# Minibinder substitutions against a DUF2541 domain-containing protein

The binder covered the edge and one face of a β-sheet, along with the neighbouring loops, on a DUF2541 domain-containing protein from Sphingomonadales. This surface mixed exposed backbone with aromatic, aliphatic and basic side chains, and the 78-residue minibinder met it with a short strand, the flanking loops and its first helix. All structures and binding outcomes described here came from computation, with no experimental measurement behind them.

Target sequence: MKILPFLVLSLGATALGTATAAQAQAGWRTVGYKTVSRGSDRDTINLRGNMRDRQIRVCALNRPIHFTRLTVRFQNGGVQDLPVRRILNAGTCTAPQKLNGQRRNIAAVNMTYSRFAPGTLPIIRVQAR

Starting binder sequence: QEPIRFSFGPDEELSLAQVLELIRIMAREDGISPESEARMRAAARRLAGGEDRLSPAQLRALKRIMERVVAEDQAAAQ

A model of the two together, with the target as the first chain:
Amino acid sequence: MKILPFLVLSLGATALGTATAAQAQAGWRTVGYKTVSRGSDRDTINLRGNMRDRQIRVCALNRPIHFTRLTVRFQNGGVQDLPVRRILNAGTCTAPQKLNGQRRNIAAVNMTYSRFAPGTLPIIRVQAR
Amino acid sequence: QEPIRFSFGPDEELSLAQVLELIRIMAREDGISPESEARMRAAARRLAGGEDRLSPAQLRALKRIMERVVAEDQAAAQ
Repeated sequence: MKILPFLVLSLGATALGTATAAQAQAGWRTVGYKTVSRGSDRDTINLRGNMRDRQIRVCALNRPIHFTRLTVRFQNGGVQDLPVRRILNAGTCTAPQKLNGQRRNIAAVNMTYSRFAPGTLPIIRVQAR
Repeated sequence: QEPIRFSFGPDEELSLAQVLELIRIMAREDGISPESEARMRAAARRLAGGEDRLSPAQLRALKRIMERVVAEDQAAAQ
């Protein structure tokens, strides 16, 4: 009698991953990437500020990120606080956030967040359009 | 055109493995060519100098290289 094949039900059907942030990228320009360390509680991405943008969003690429504050500083020195979700699930982005004044030159993006457990570093992607 | 910025965590070392994983994820997300991804991975290994971690100073150097390589890759895609 032949041995039953199995059977590793490797169910290749498990590709439930959300390919996701890439698929939602239409029309978005990547501003920058930031790795988050376990001890970090605030980060800044400094830009030249020579692009005029109407909207911004942030994306958590590989781990959930608990944002506590997100602000944009404009070339003229103005600052805007952006309402973001408390926890951003892996593979998701915030809803688009409109910048005050329509077409703004972003000089910096400031981010604060809760500390993360040890492991693979969280990666944040910032996008504008 | 504004270049894509890369920012590593402050004042802490990262393992070379974590840095290579970051490069892989970013290359996939922004459609960076295999050649440019390979150049960034090679730069990370060279900066590590045989160690399995990169210092904050080495990460700052890597950030500059990555920003240049990605900018060149995006320009070539036009």

Each mutant was compared with the parent sequence, meaning the best design up to that point.

## 1. F8E+D30N

F8E+D30N was predicted to weaken binding greatly and was discarded. In the parent sequence, binder F8 made a backbone hydrogen bond to target K34, while binder D30 hydrogen-bonded to target T30 and Y33 and formed a salt bridge with R125. The mutant could not be placed reliably on the target, so its contacts offered no explanation, and neither substitution could be singled out.

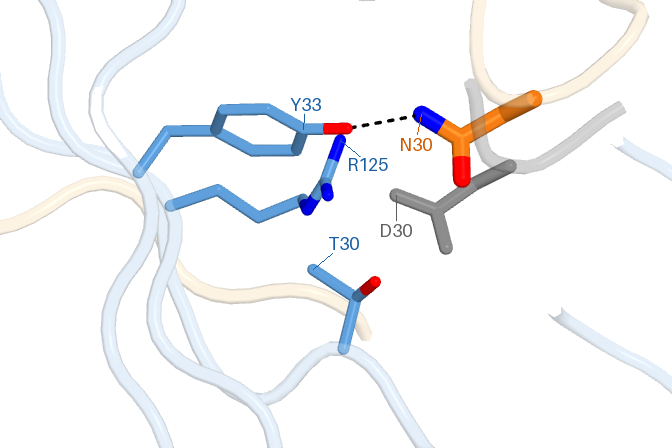
D30N with target T30, Y33 and R125, showing the old side chain in gray, the new one in orange and target residues in blue. Each close-up shows one of several predicted models, with close polar atoms joined by dashes; the text goes by what most predictions agree on, which may be fewer bonds.

## 2. E2L+M26F

With E2L+M26F, predicted binding weakened sharply, and the parent sequence stayed. Binder E2 had lain against target L47 and R48 and hydrogen-bonded to that loop's backbone; leucine, whose side chain cannot make such bonds, lay against target R29 and M51 instead. In the helix, binder F26 kept the contact with target Y33 and added I123. Either the lost bonds or the bulkier ring could have been responsible.

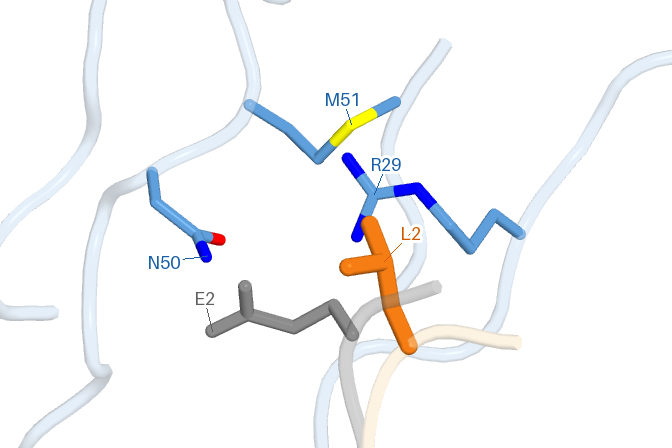
E2L with target R29, N50 and M51, the old binder overlaid on the new pose.

## 3. S7A

S7A left predicted binding about the same and was not kept. Like serine, alanine in the binder strand paired with the backbone of target Y33 and T35 and rested against K34. Strand pairing uses main-chain atoms, which probably made the serine hydroxyl dispensable.

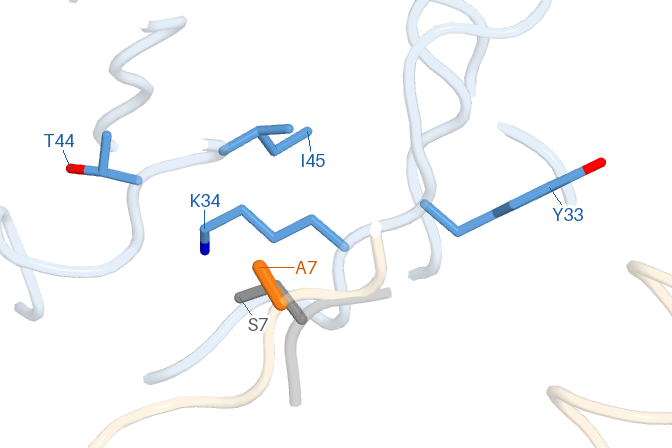
S7A beside target Y33, K34, T44 and I45.

## 4. E29S

E29S made little difference to predicted binding and was set aside. Shortening this binder helix residue removed its contact with target L61 and its salt bridge to R125, and binder D30 lost its bridge too. New contacts may have compensated: serine reached target Q25 and Y33, while binder I25 and M26 met target N62 and I123, respectively.

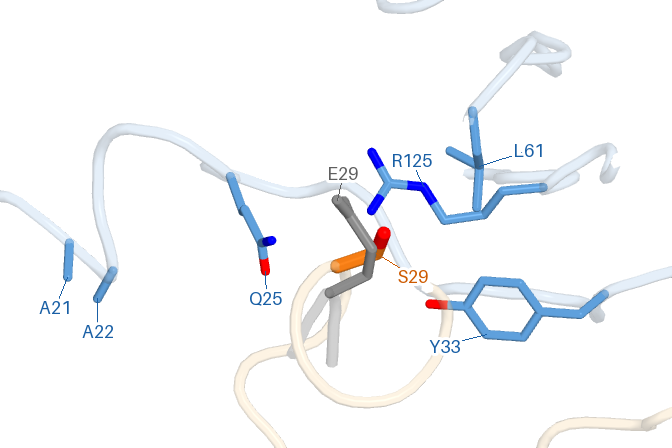
E29S among target A21, A22, Q25, Y33, L61 and R125.

## 5. G9E+E12T

G9E+E12T was predicted to weaken binding and was dropped. Binder E9 formed a salt bridge with target K34, which glycine had only brushed, but also sat near the like-charged target D43. Binder T12 gave up most of the contact with target S37, and the helix lost two interactions with target R125. Charge repulsion or the loss of glycine's flexibility may have outweighed the new bridge.

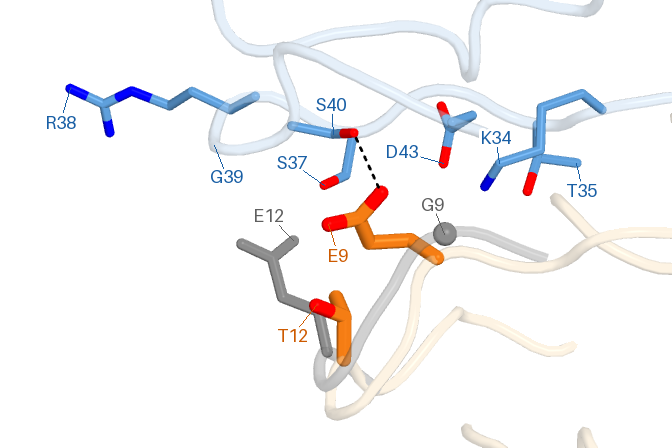
G9E+E12T with target K34, T35, S37, R38, G39, S40 and D43.

## 6. E12K

Predicted binding was essentially unchanged by E12K, which was not retained. Binder E12 had rested on target S37, whereas lysine found no lasting partner; elsewhere, binder Q18 gained contact with target L121. Tolerance of a charge reversal suggested that this loop side chain contributed little.

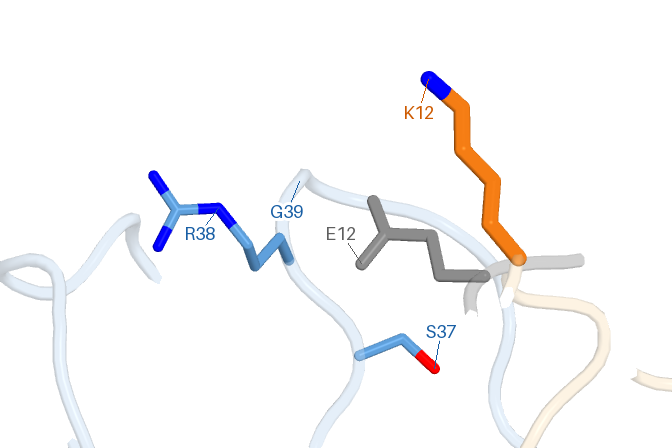
E12K near target S37, R38 and G39.

## 7. S7D+D30E

S7D+D30E was predicted to strengthen binding, and this mutant became the parent sequence. Binder D7 preserved the strand pairing and put a negative charge beside target K34. Binder E30 kept the hydrogen bonds to target T30 and Y33, though not the salt bridge to R125. Better charge matching along the strand or glutamate's longer reach could have helped, but the two effects were not separated.

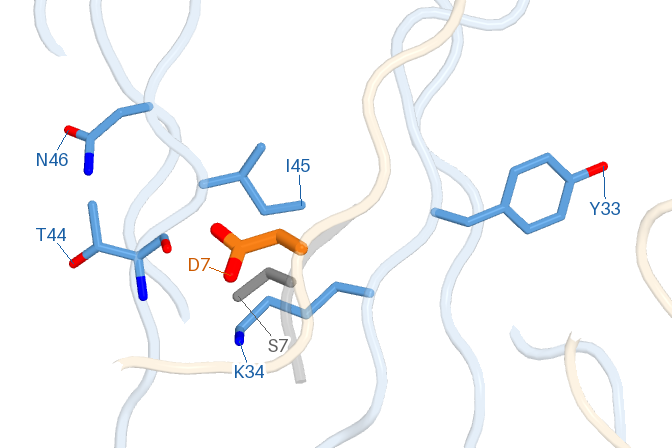
S7D beside target Y33, K34, T44, I45 and N46.

## 8. L22F

L22F strengthened predicted binding and was carried forward. Leucine at this binder helix position had touched target T35 and I123; phenylalanine kept both and extended to Y33. The larger, flat ring probably covered the sheet face more completely, burying more nonpolar surface beside the target's tyrosine.

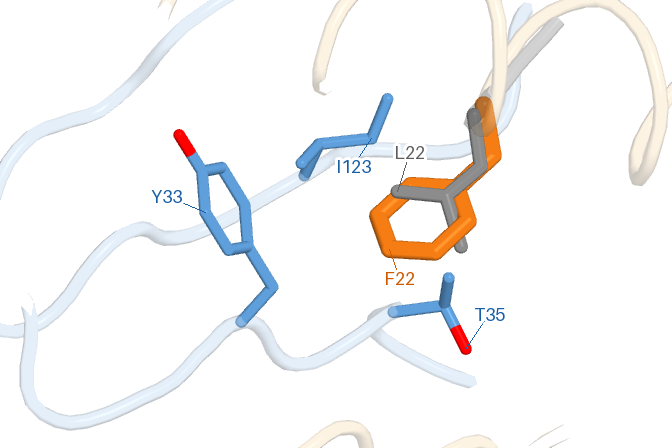
L22F against target Y33, T35 and I123.

## 9. E2G+Q18E

The E2G+Q18E mutant was predicted to bind more strongly and became the parent sequence. Binder E18 stayed against target L121 and added a salt bridge to R38, a plausible source of the gain. Glycine at binder position 2 gave up the contacts with target L47 through N50, while binder D7 gained target I45 and binder E12 bonded to the backbone of target R38. A freer N-terminus may therefore also have helped the binder settle.

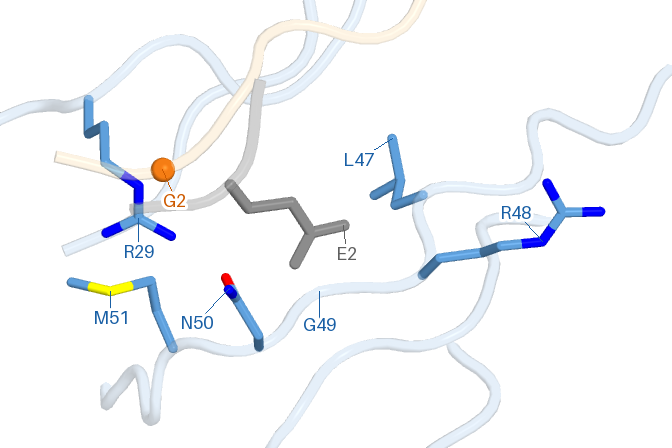
E2G with target R29, L47, R48, G49, N50 and M51.

## 10. F6N

F6N was predicted to weaken binding severely and was rejected. Binder F6 had packed against target Y33 from the middle of the strand, and the small, polar asparagine hardly reached it. Neighbouring binder D7 also lost a salt bridge to target K34 and its contact with I45. Backbone hydrogen bonds gained in the following loop apparently could not replace the ring's packing.

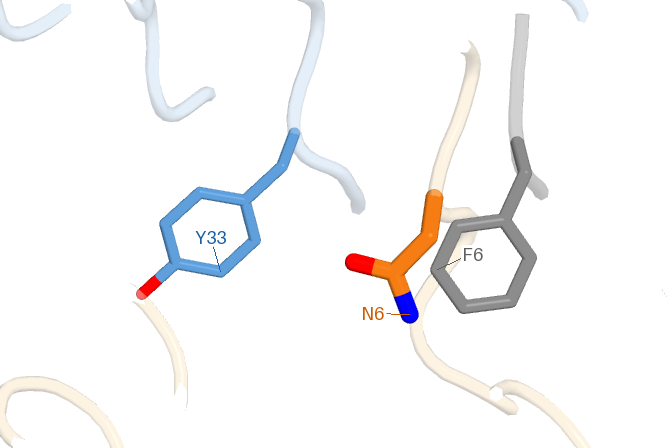
F6N beside target Y33.

## 11. F6M+E30L

Predicted binding weakened with F6M+E30L, so neither substitution was kept. Binder M6 still touched target Y33, and binder L30 still lay against target T30 and Y33, but glutamate's hydrogen bonds to those two hydroxyl-bearing residues were gone. Covering polar groups without bonding to them can be costly, although replacing the aromatic ring may also have mattered.

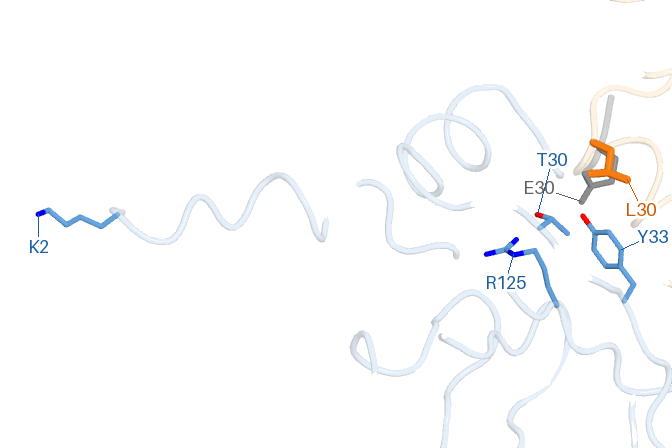
E30L with target K2, T30, Y33 and R125.

## 12. E12R+G31N

E12R+G31N was expected to weaken binding and was not adopted. Binder R12 remained on target S37, but its hydrogen bond went to the backbone of V36 rather than R38. Binder position 31 had no consistent target contact before or after. The contacts left the result largely unexplained, though replacing a glycine just past the helix could have disturbed the binder's own shape.

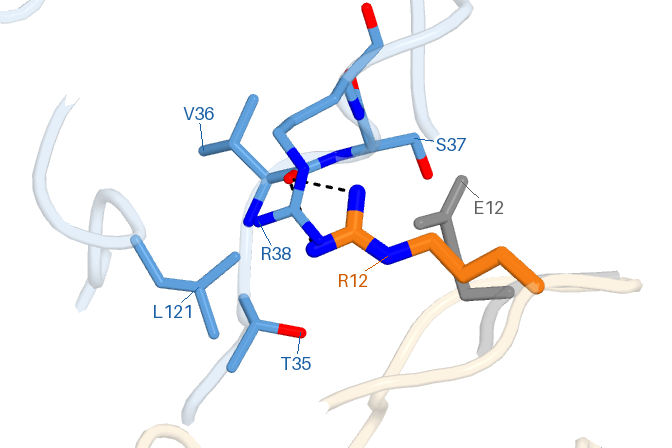
E12R with target T35, V36, S37, R38 and L121, the old binder overlaid on the new pose.

## 13. F6R+F8D

For F6R+F8D, modelled binding was far weaker, and the parent sequence stood. Binder F6 and F8 had rested on target Y33 and T35. With both made charged, the binder took a different pose, its R6 grazing target N46 and its D8 lying against target A13 and T14. The rings probably helped hold the strand in place on the sheet.

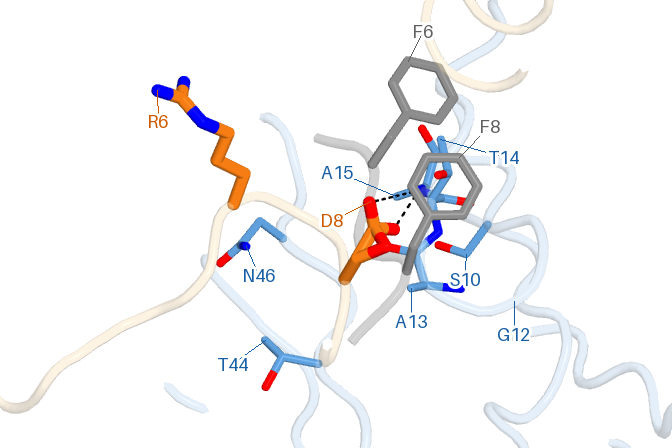
F6R+F8D with target S10, G12, A13, T14, A15, T44 and N46.

## 14. E18N+G31N

E18N+G31N weakened predicted binding and was discarded. The shorter, neutral binder N18 still touched target L121 but lost the salt bridge to R38, while binder N31 again had no stable partner on the target. This fitted a useful role for the bridge, but G31N was also present in mutant 12 and could have contributed to both declines.

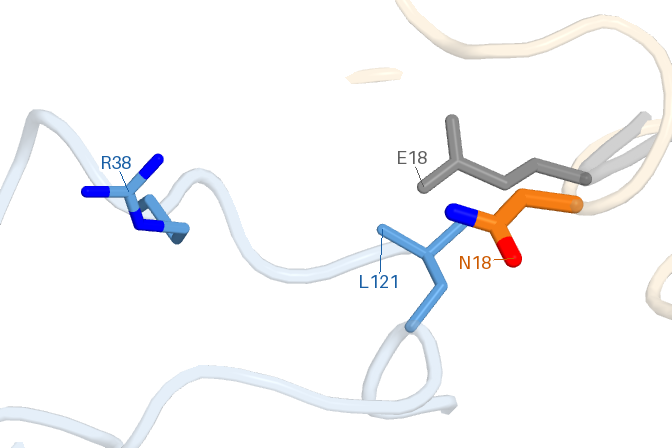
E18N beside target R38 and L121.

## 15. P3K

P3K had no clear effect on predicted binding and was left out. Binder P3 had only skimmed target T30, V31 and N50, and lysine only skimmed V31. This N-terminal position seemed too peripheral for the substitution to matter.

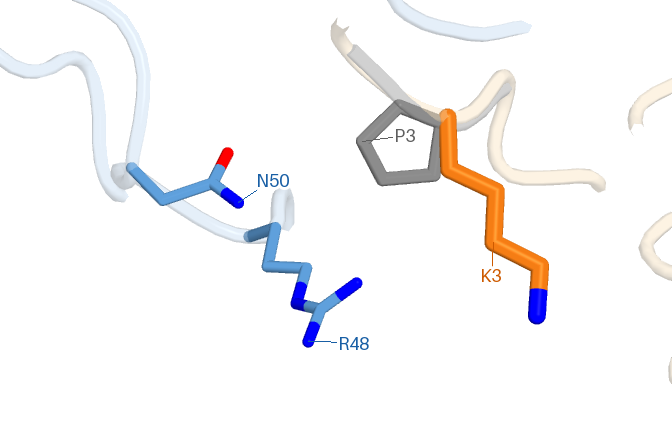
P3K near target R48 and N50.

## 16. R5Y+E29L

With R5Y+E29L, predicted binding held roughly steady, and the parent sequence was retained. Binder Y5 preserved the backbone pairing with target V31 and Y33 and touched R48 as well as L47. Binder L29 stayed on target L61 and exchanged its salt bridge to R125 for packing. Binder E30 took up a bridge to that arginine, which may have balanced the loss.

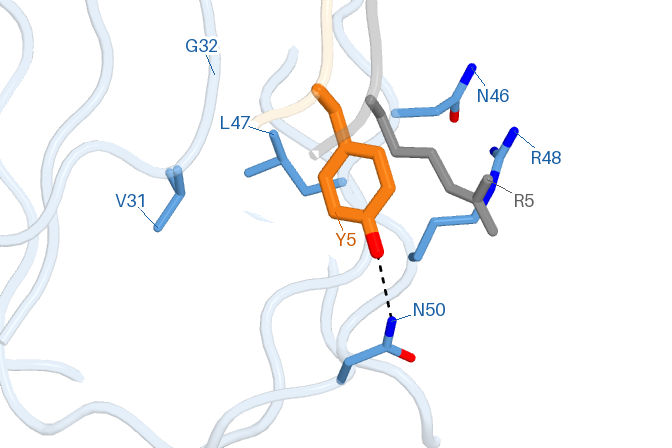
R5Y with target V31, G32, N46, L47, R48 and N50.

## 17. E18K+E30L

E18K+E30L was predicted to weaken binding greatly and was rejected. Binder K18 lost the salt bridge to target R38 and the contact with L121, bonding instead to the backbone of G119. Binder L30 lost the hydrogen bonds to target T30 and Y33. Removing polar anchors at both ends of the helix, and bringing a positive charge near target R38, plausibly explained the size of the drop.

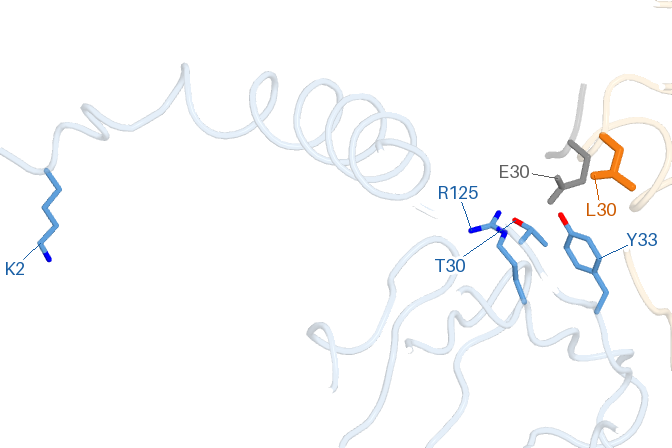
E30L among target K2, T30, Y33 and R125.

## 18. D7E+F22L

D7E+F22L gave weaker predicted binding and was not kept. Binder E7 maintained the strand pairing but lacked aspartate's salt bridge to target K34. Binder L22 touched only target I123, losing Y33 and T35. Since mutant 8 had isolated the benefit of phenylalanine, its reversal probably accounted for at least part of the loss.

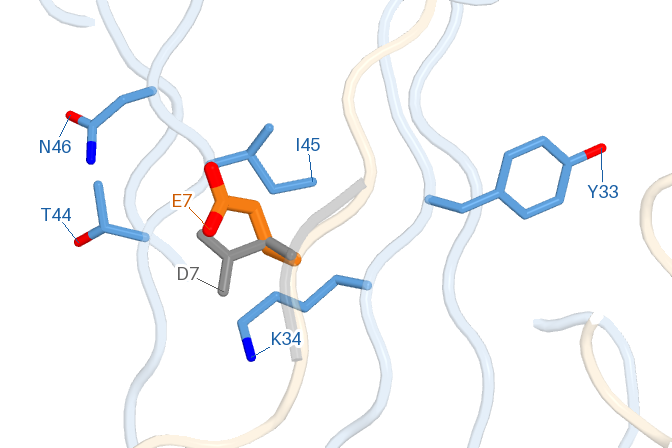
D7E beside target Y33, K34, T44, I45 and N46.

## 19. I4W+F8T

I4W+F8T weakened computed binding sharply, leaving the parent sequence in place. Binder W4 contacted target T30 and Y33 as isoleucine had, while binder T8 kept little of phenylalanine's contact with target T35. The strand between them lost its packing against target I45 and L47. Tryptophan's bulk, the missing phenyl ring or both may have unsettled it.

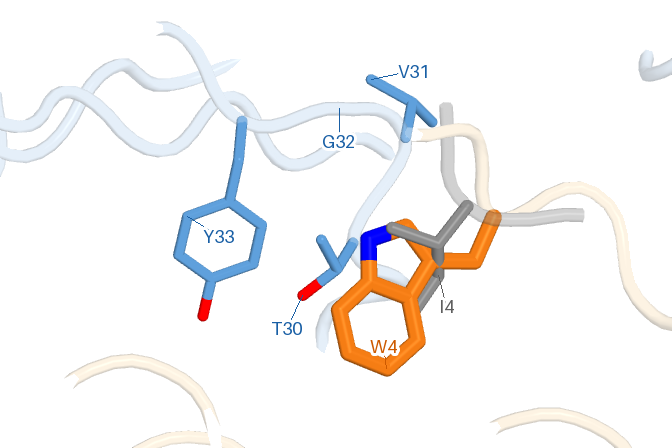
I4W with target T30, V31, G32 and Y33.

## The resulting design

Mutant 9 was the best design overall. It carried E2G+S7D+Q18E+L22F+D30E relative to the starting binder and was predicted to bind far more strongly, with a confidently modelled interface.

Final binder sequence: QGPIRFDFGPDEELSLAEVLEFIRIMAREEGISPESEARMRAAARRLAGGEDRLSPAQLRALKRIMERVVAEDQAAAQ

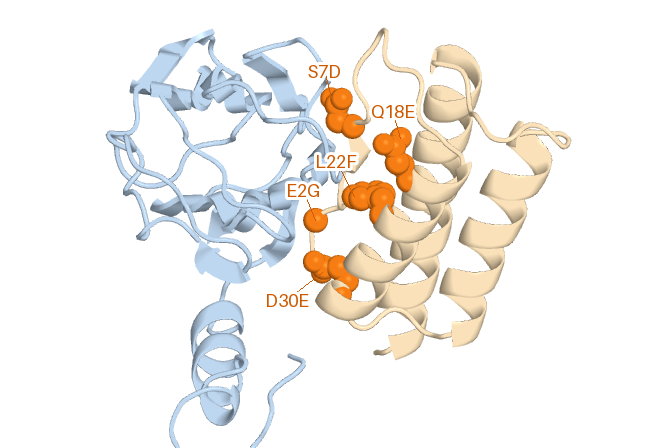
The final complex, with the target in pale blue, the binder in pale orange and side chains that differ from the start as orange spheres.

## What the target wanted from a binder

The predictions favored a binder strand paired through the backbone of positions 5 and 7 with target V31, Y33 and T35, backed by a hydrophobic cluster. Binder I4, F6, F22 and M26 surrounded target Y33, while binder F8 and I25 covered target T35 and I123. Phenylalanine at positions 6 and 22 had the firmest support, because single substitutions tested each.

Around that cluster, the predictions favored acidic binder residues: D7 beside target K34, E18 facing target R38, and E30 hydrogen-bonded to target T30 and Y33. These preferences came from paired substitutions and were less certain. Binder positions 3, 5, 12 and 29 each tolerated at least one quite different side chain.

The predictions argued most clearly against polar or charged replacements for binder F6. Mutants that made binder position 8 polar, put leucine at 30, removed the acid at 18 or replaced the glycines at 9 or 31 also fared worse, although each carried a second substitution.